Side-chain substitutions in a nanobody against a Chitinophagaceae protein

The target was a Por secretion system C-terminal sorting domain-containing protein from Chitinophagaceae.

Target sequence, possibly a single domain of the protein: MYIQSLQPNLVDTSSYLTVQADRTGRLILKVLDVEGRMAKTVVTNISEGVQQLVVNMSDLVSGRYIMNAFSGDVFIKSIKFEKQ

Starting nanobody, numbered sequentially along the chain: EVQLVESGGGLVQPGGSLRLSCAASGRTSSIIVMAWYRQAPGKGRELVAGILRRGGTVYADSVKGRFTISRDNAKNTLYLQMNSLRPEDTAVYYCAAIPLNDGIVPLNNVKQIDYWGQGTLVTVSS

The two are predicted to dock like this:
């Protein structure tokens, strides 16, 4: 499972996450604030292929965040974004 | 609580252009994404293009550079400009809307899409 992009990364309400999966798998996104506190976690199943997902960020207060993405238990990538 | 009505489908020759419209009504203020999907005969419904409330767009690779999604928020209307049409673009085109929620929506998983229009047929043929 491969994370291609999060766009926009200056987020008003939501953003697109683009994922490429070799097979069906569980995607886990752990969103941390700048102090390393867990701000939110979202989980979904991803089908094989290139998948476009809408990630709702409306529940986040304004600030900078790190989104840590996992395929099941396996860490994939960290993505920085800013919530407006 | 959201109603979607597509229009603008029809028969067009290869290389031609067509503009689809989708009028949204009801509680449209809660919609965070509007999108176009299509379903060719014997195939599953697939994402064509999506647009966020503030204008961010995504496209399927097969239509990138040929199709343009746009949105008129004053009219609550979604558009799809389709240029350089090919026979493989033949499908029923559906408008979709995704409301605000606390999670994540895989747009390619049509089972998770909340609101659909009735569809408009596009036929690309000589």
């Amino acid at each position: 499972m491969y994370i291609q992009s999060l766009q926009p990364n200056l987020v008003d309400t939501s953003s697109y996450l683009t994922v490429q999966a070799d097979r069906t798998g569980r995607l886990i996104l752990k969103v941390l604030d700048v102090e390393g506190r867990m701000a939110k976690t979202v989980v979904t199943n991803i089908s094989e292929g290139v998948q476009q997902l809408v990630v709702n960020m409306s529940d986040l207060v304004s600030g900078r965040y790190i989104m840590n993405a996992f395929s099941g238990d396996v860490f994939i990538k960290s993505i920085k974004f800013e919530k407006q | 609580e959201v109603q979607l009505v597509e229009s603008g489908g029809g028969l067009v020759q290869p290389g031609g252009s067509l503009r689809l419209s989708c009028a949204a009504s009801g509680r449209t203020s809660s919609i965070i994404v509007m999108a176009w999907y299509r379903q060719a005969p014997g195939k599953g419904r697939e994402l064509v293009a999506g647009i966020l409330r503030r204008g961010g767009t995504v496209y399927a690779d097969s239509v990138k550079g040929r199709f343009t999604i746009s949105r008129d928020n004053a009219k609550n209307t979604l558009y799809l400009q389709m240029n350089s049409l090919r026979p493989e673009d033949t499908a029923v085109y559906y408008c979709a809307a995704i409301p605000l929620n606390d999670g994540i929506v895989p747009l390619n998983n049509v089972k998770q899409i909340d609101y659909w229009g009735q569809g408009t047929l596009v036929t690309v043929s000589s």

All structures and binding outcomes described here came from computational prediction, not from measurement.

1. The first variant changed the nanobody's Gly50 to Lys in CDR2, and Asn101 to Ser and Asn108 to Asp in CDR3. It was predicted to diminish binding sharply against the starting design, which remained the reference. Originally, the backbones of Gly50 and Asn101 had hydrogen-bonded to target Tyr16 and Asn56, respectively, while Asn108 lay against target Gln51 and bonded to the backbone of target Gln52. The variant could not be placed reliably, so the cause stayed unresolved.

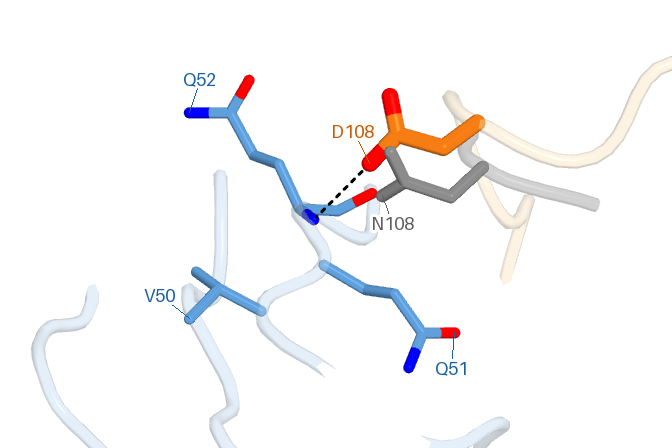
Asn108 to Asp near target Val50, Gln51 and Gln52, with the old side chain gray, the new one orange and target residues blue. In every panel, a dashed line is a polar contact in that particular model; the text counts only contacts that most of the models share.

2. Arg54 to Phe in CDR2 came with Leu100 to Ser and Asn108 to Pro in CDR3, and the modelled interaction got far weaker. Arg54 had formed a salt bridge with target Asp12, and Leu100 had grazed target Asn56 and Ser58. Phenylalanine cannot make that bridge, nor can proline replace the hydrogen bond of Asn108. Either loss may have mattered, but no dependable binding arrangement emerged to show it.

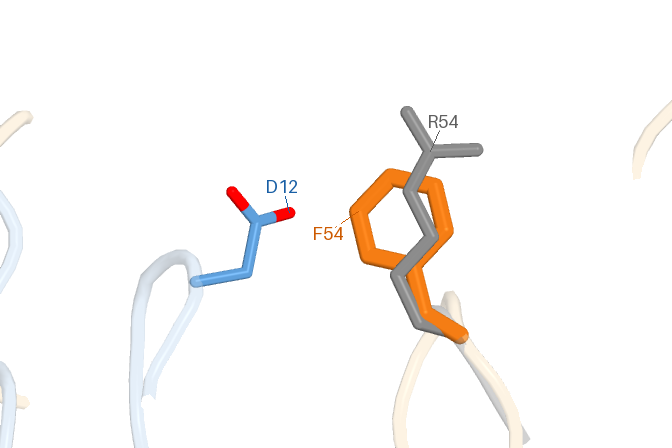
Arg54 to Phe near target Asp12, with the variant laid onto the earlier design's pose.

3. Gly56 to Thr, in CDR2, was predicted to boost binding. Glycine had only brushed target Tyr16, whereas threonine rested against target Gln7, Pro8 and Tyr16 and hydrogen-bonded to that tyrosine through its backbone. Nearby, binder Leu52 gained contact with target Ser15 and Val54. A small branched side chain probably filled unused space and helped seat the loop. This variant became the reference.

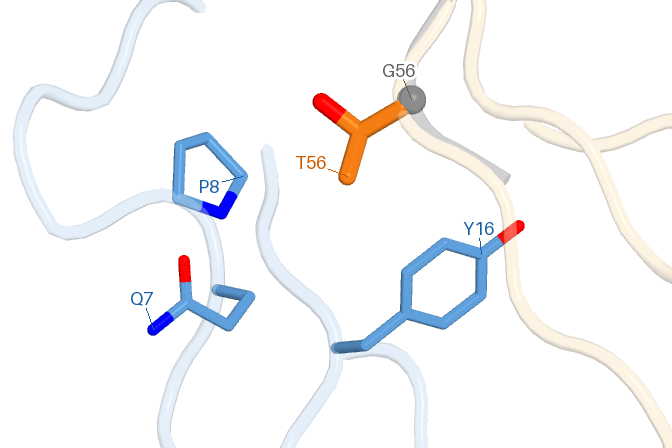
Gly56 to Thr beside target Gln7, Pro8 and Tyr16.

4. Val58 to Thr, also in CDR2, left predicted binding essentially unchanged and was not kept. Valine had nestled against target Tyr16 and Gln52. Threonine, similar in shape but carrying a hydroxyl, stayed against the tyrosine and hydrogen-bonded to the glutamine, apparently an even trade.

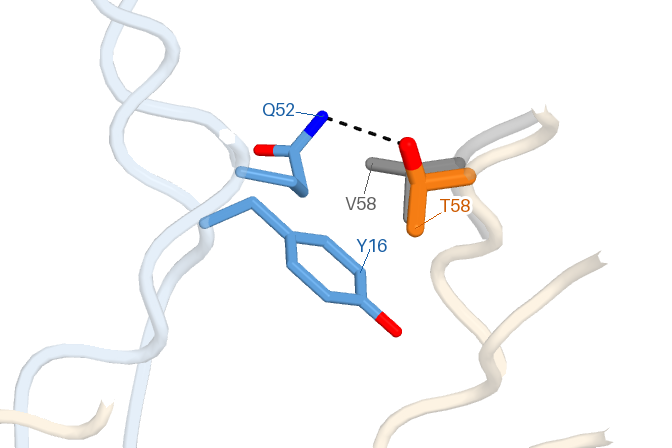
Val58 to Thr with target Tyr16 and Gln52.

5. With Arg54 to His and Val58 to Met in CDR2, plus Val105 to Glu in CDR3, the modelled interface deteriorated greatly. Histidine gave up the salt bridge to target Asp12 and scarcely reached the surface. Methionine still met target Tyr16 and Gln52, and glutamate preserved the main-chain bond with target Val54. The lost bridge, the longer side chain at 58 or the new negative charge could each have contributed.

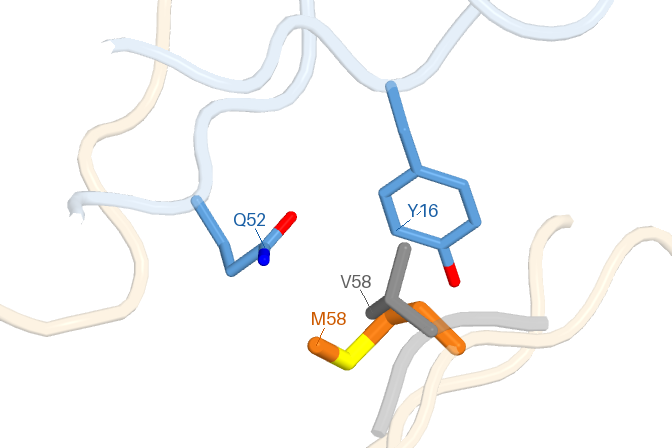
Val58 to Met beside target Tyr16 and Gln52.

6. On its own, Gly50 to Asp in CDR2 was computed to be highly unfavorable. Aspartate retained the backbone bond to target Tyr16, leaned on that residue and added hydrogen bonds to it and to target Gln52. However, binder framework residue Leu47 lost contact with target Gln52, and binder Leu52 with target Ser15 and Val54. A side chain here seemed to disturb the surrounding fit by more than its new bonds could repay.

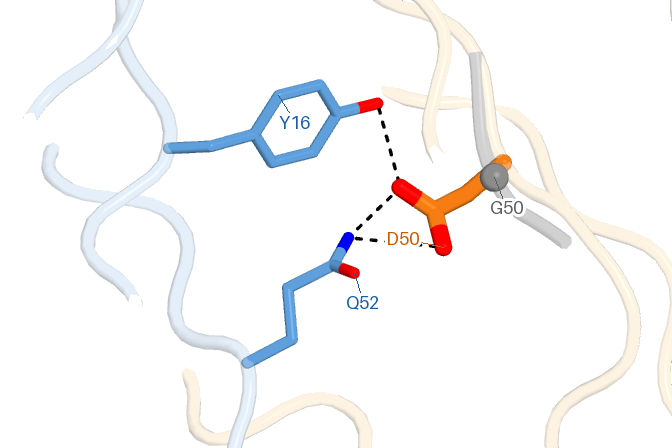
Gly50 to Asp with target Tyr16 and Gln52.

7. Leu52 to Asn, Arg54 to His and Val58 to Glu, all in CDR2, together made the modelled interaction much weaker. In the reference, Leu52 touched target Ser15, Tyr16 and Val54, Arg54 paired with target Asp12, and Val58 met target Tyr16 and Gln52. The variant had no trustworthy placement. Losing nonpolar surface around the tyrosine was a plausible cause, though no substitution could be singled out.

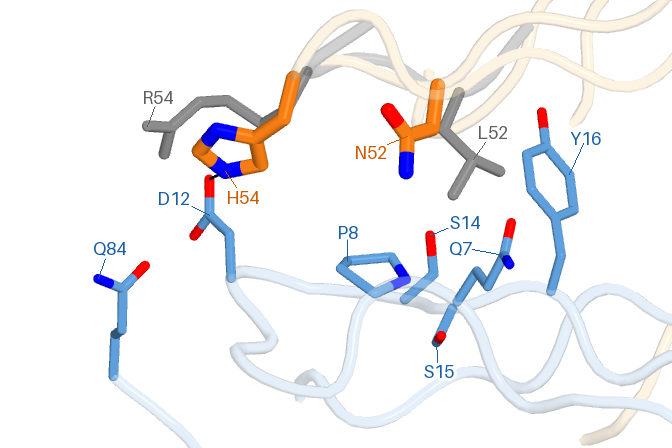
Leu52 to Asn and Arg54 to His among target residues including Asp12, Ser14, Ser15 and Tyr16.

8. Leu100 to Ser, now alone in CDR3, was computed to be neutral, and the reference stood. Leucine had rested on target Asn56 and Ser58. Serine only skimmed the asparagine, while binder Ile32 gained contact with it. The leucine therefore looked dispensable, which pointed toward the other substitutions as the trouble in variant 2.

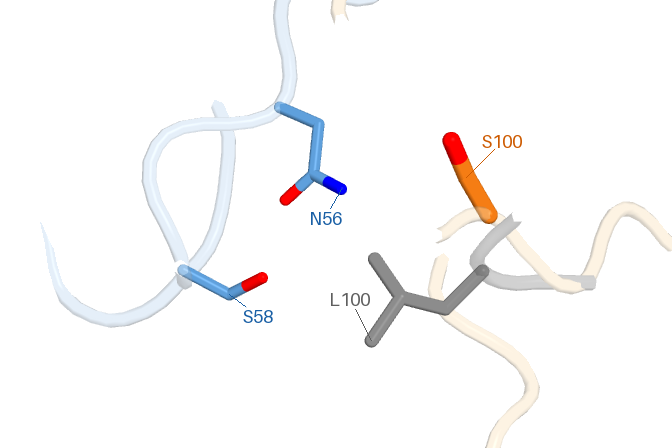
Leu100 to Ser near target Asn56 and Ser58.

9. Asn108 to Tyr, in CDR3, was predicted to diminish binding severely. Tyrosine stayed against target Gln51, reached target Ser47 and bonded to the backbones of target Asn45 and Ser47. It gave up asparagine's bond to the backbone of target Gln52, and binder Leu47 and Leu52 lost touch with target Gln52 and Val54, respectively. The shorter amide appeared better suited to holding the loop close to this strand.

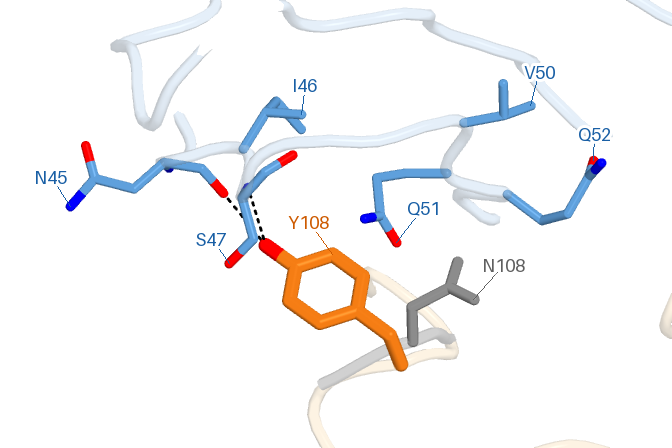
Asn108 to Tyr among target residues including Asn45, Ser47, Gln51 and Gln52.

10. After Val58 to Phe in CDR2, the modelled interface deteriorated markedly. The ring touched target Tyr16 but did not keep valine's contact with target Gln52. The backbones of binder Gly50, Ile51 and Leu52 also lost their hydrogen bonds to that tyrosine, suggesting that the added bulk had disrupted its seat against CDR2.

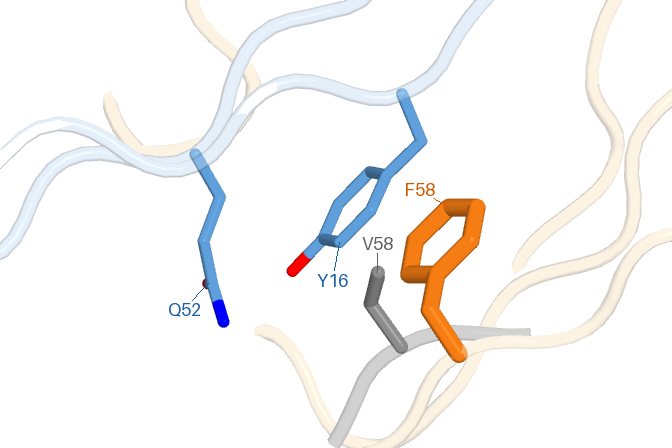
Val58 to Phe with target Tyr16 and Gln52.

11. Gly103 to Leu, in CDR3, made no appreciable difference to predicted binding and was set aside. The main-chain bond with target Asn56 survived, and leucine added contact with target Val42. There was evidently room for a side chain, although this nonpolar contact brought no clear gain.

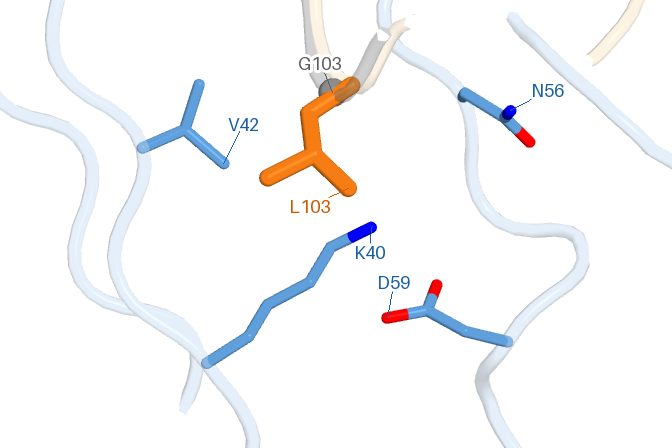
Gly103 to Leu near target Lys40, Val42, Asn56 and Asp59.

12. With Thr57 to Pro in CDR2, the modelled interaction held steady, and the reference was retained. Both residues made only glancing contact with target Tyr16. The side chain seemed to contribute little, and the loop tolerated proline's restricted backbone.

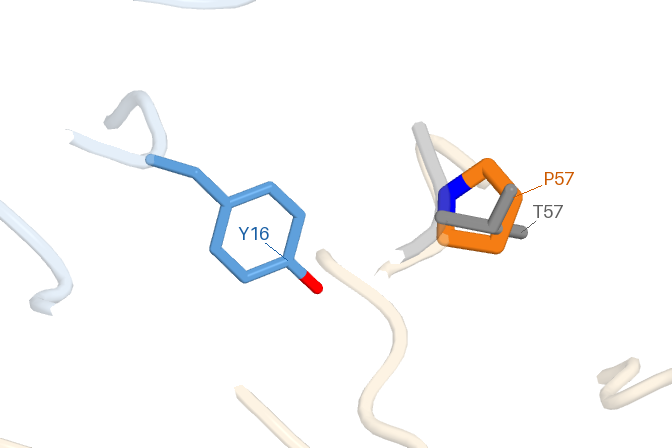
Thr57 to Pro beside target Tyr16.

13. Val58 to Asn, in CDR2, was computed to be about neutral and was not adopted. Asparagine kept the contacts with target Tyr16 and Gln52 and added a hydrogen bond to the latter. Meanwhile, target Tyr16 lost its bond to the backbone of binder Leu52 and its contact with binder Leu107. Gains and losses may have cancelled.

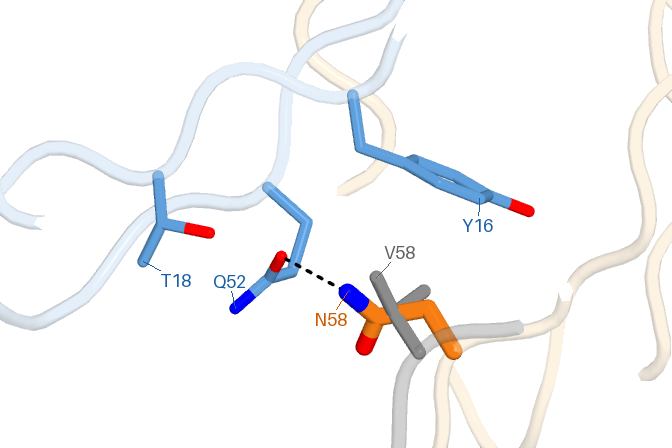
Val58 to Asn with target Tyr16, Thr18 and Gln52.

14. Pro106 to Asn, in CDR3, made the modelled interaction stronger. Like proline, asparagine lay against target Leu53, but it also hydrogen-bonded to target Gln51. That bond, perhaps helped by a less constrained backbone, seemed to outweigh the loss of contact between binder Leu107 and target Tyr16. The variant, carrying Thr56 and Asn106, became the reference.

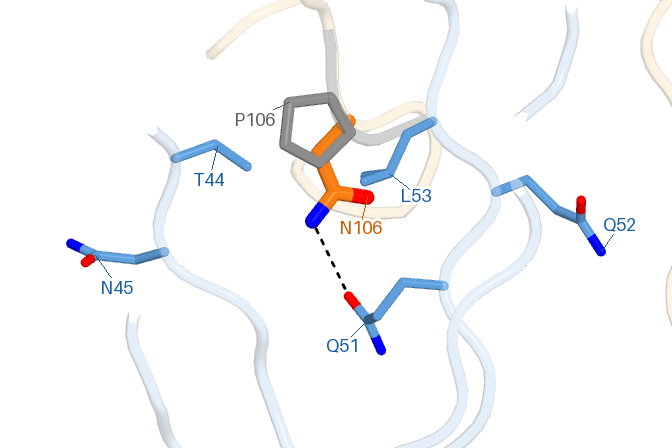
Pro106 to Asn near target Thr44, Asn45, Gln51, Gln52 and Leu53.

15. Arg54 to Ser and Val58 to Thr in CDR2 were combined with Gly103 to Asn in CDR3, and the modelled interface improved. Arg54 had still touched target Asp12, though without a salt bridge, and serine made no consistent contact. Thr58 added a hydrogen bond to target Gln52. Asn103 kept the main-chain bond with target Asn56, settled against target Lys40 and Val42, and hydrogen-bonded to the lysine. Elsewhere, binder Thr56 regained a backbone bond to target Tyr16, while binder Leu47 parted from target Gln52 and binder Asn101 lost its bond to target Asn56. The new polar contacts were a plausible source of the gain, but no substitution was isolated on this reference. All three were carried forward.

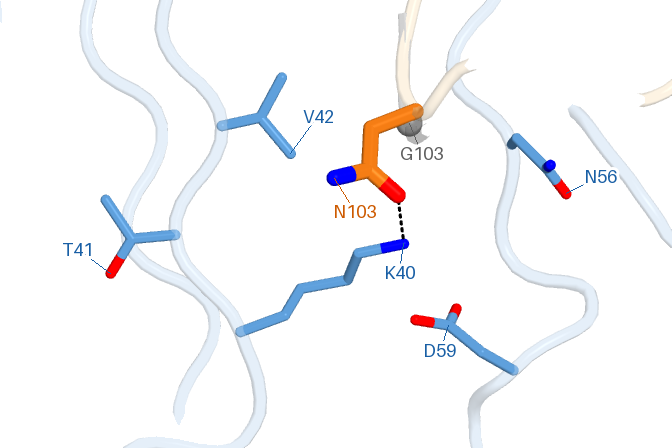
Gly103 to Asn near target Lys40, Thr41, Val42, Asn56 and Asp59.

16. Thr57 to Ile, in CDR2, left predicted binding level with the new reference and was not kept. Isoleucine, like threonine and proline before it, hardly reached target Tyr16, again suggesting a position at the margin of the interface.

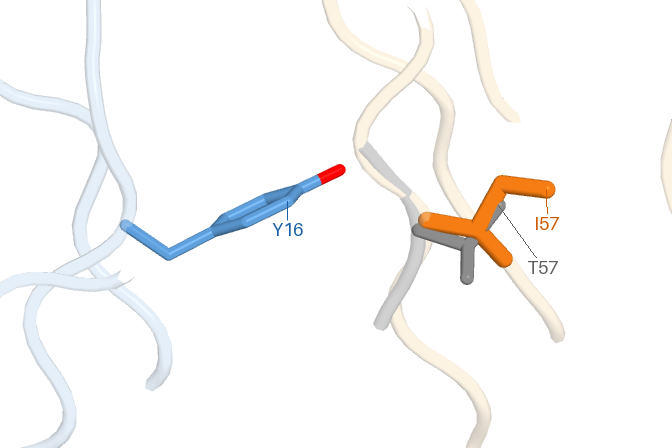
Thr57 to Ile beside target Tyr16.

17. Gly50 to Tyr and Ile51 to Val in CDR2, with Leu107 to Ile in CDR3, were computed to be strongly unfavorable. Tyr50 met target Tyr16, Gln52 and Val54 and bonded to the glutamine. Yet target Tyr16 lost its bonds to the binder backbone at 50, 51 and 56, along with its close fit against binder Leu52 and Thr58. Ile107 held on to target Gln52 but lost target Val54. Crowding at position 50 would agree with variant 6, although the other substitutions may have shared the blame.

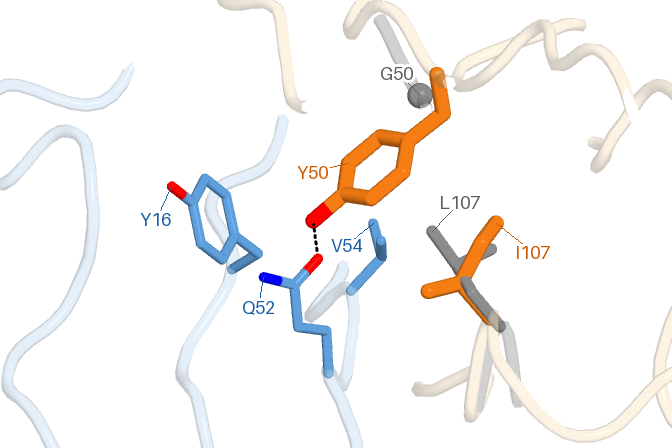
Leu107 to Ile and Gly50 to Tyr with target Tyr16, Gln52 and Val54.

18. Asp102 to Thr, in CDR3, had little effect on the modelled interaction, so the reference stayed. Either residue bonded to target Asn56 through its backbone, which probably explained the tolerance. Binder Ile32 and Leu100 gained interactions with that asparagine, while binder Asn103 and Ile104 lost contact with target Val42 and Leu53, respectively.

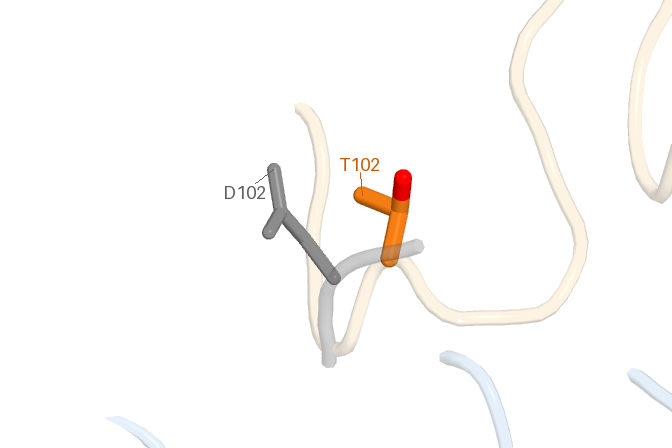
Asp102 to Thr, with no target residue near enough to be drawn.

19. Leu107 to Phe, in CDR3, was predicted to diminish binding greatly. Phenylalanine preserved the main-chain bond with target Gln52 and the contacts with target Gln52 and Val54, and it also reached target Tyr16. Binder Leu52 traded target Val54 for Ser14, and binder Ile32 and Leu100 gained interactions with target Asn56. The ring may have crowded CDR2, but the contacts did not clearly explain so large a decline.

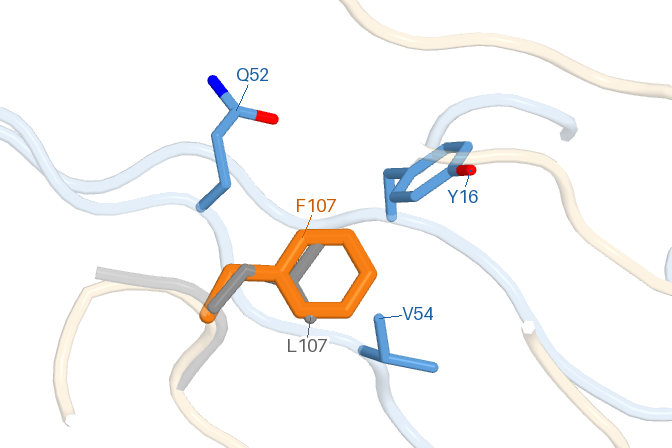
Leu107 to Phe with target Tyr16, Gln52 and Val54.

The best design overall was variant 15, which was predicted to bind far better than the start, with a confidently modelled interface. It carried Arg54 to Ser, Gly56 to Thr, Val58 to Thr, Gly103 to Asn and Pro106 to Asn.

Final nanobody: EVQLVESGGGLVQPGGSLRLSCAASGRTSSIIVMAWYRQAPGKGRELVAGILRSGTTTYADSVKGRFTISRDNAKNTLYLQMNSLRPEDTAVYYCAAIPLNDNIVNLNNVKQIDYWGQGTLVTVSS

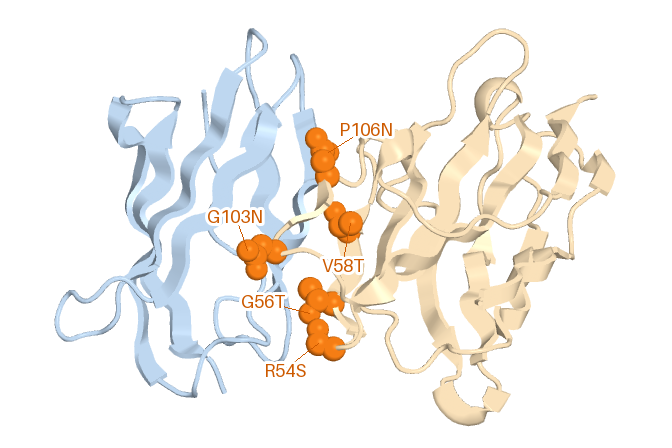
The whole final complex, with the target pale blue, the binder pale orange and the side chains that differ from the start as orange spheres.

The predictions favored a binder whose CDR3 ran along the target strand from Gln51 to Asn56, with the main chain of binder positions 103, 105 and 107 bonded to that of target Asn56, Val54 and Gln52. Aliphatic side chains accompanied this pairing. Binder Ile104 covered target Val42, Thr44, Leu53 and Val55, while binder Val33, Leu52, Val105 and Leu107 gathered on target Val54. Asparagine was favored at binder positions 106 and 108, within hydrogen-bonding reach of target Gln51 and Gln52. Asparagine at 103 reached target Lys40, though it was favorable only as part of a combination.

In CDR2, the predictions favored a close fit around target Tyr16, with glycine at binder position 50, leucine retained at 52, threonine at 56 and a compact residue such as threonine, valine or asparagine at 58. Binder positions 57, 100 and 102 tolerated the single substitutions tried, and the final design did without arginine at 54.

The changes to avoid were a side chain at binder position 50, shown most directly by aspartate, and aromatic rings at 58, 107 or 108. Several of these made new contacts while costing neighboring residues theirs. The predictions instead favored modest polar side chains that added hydrogen bonds while preserving the strand pairing and the fit around target Tyr16.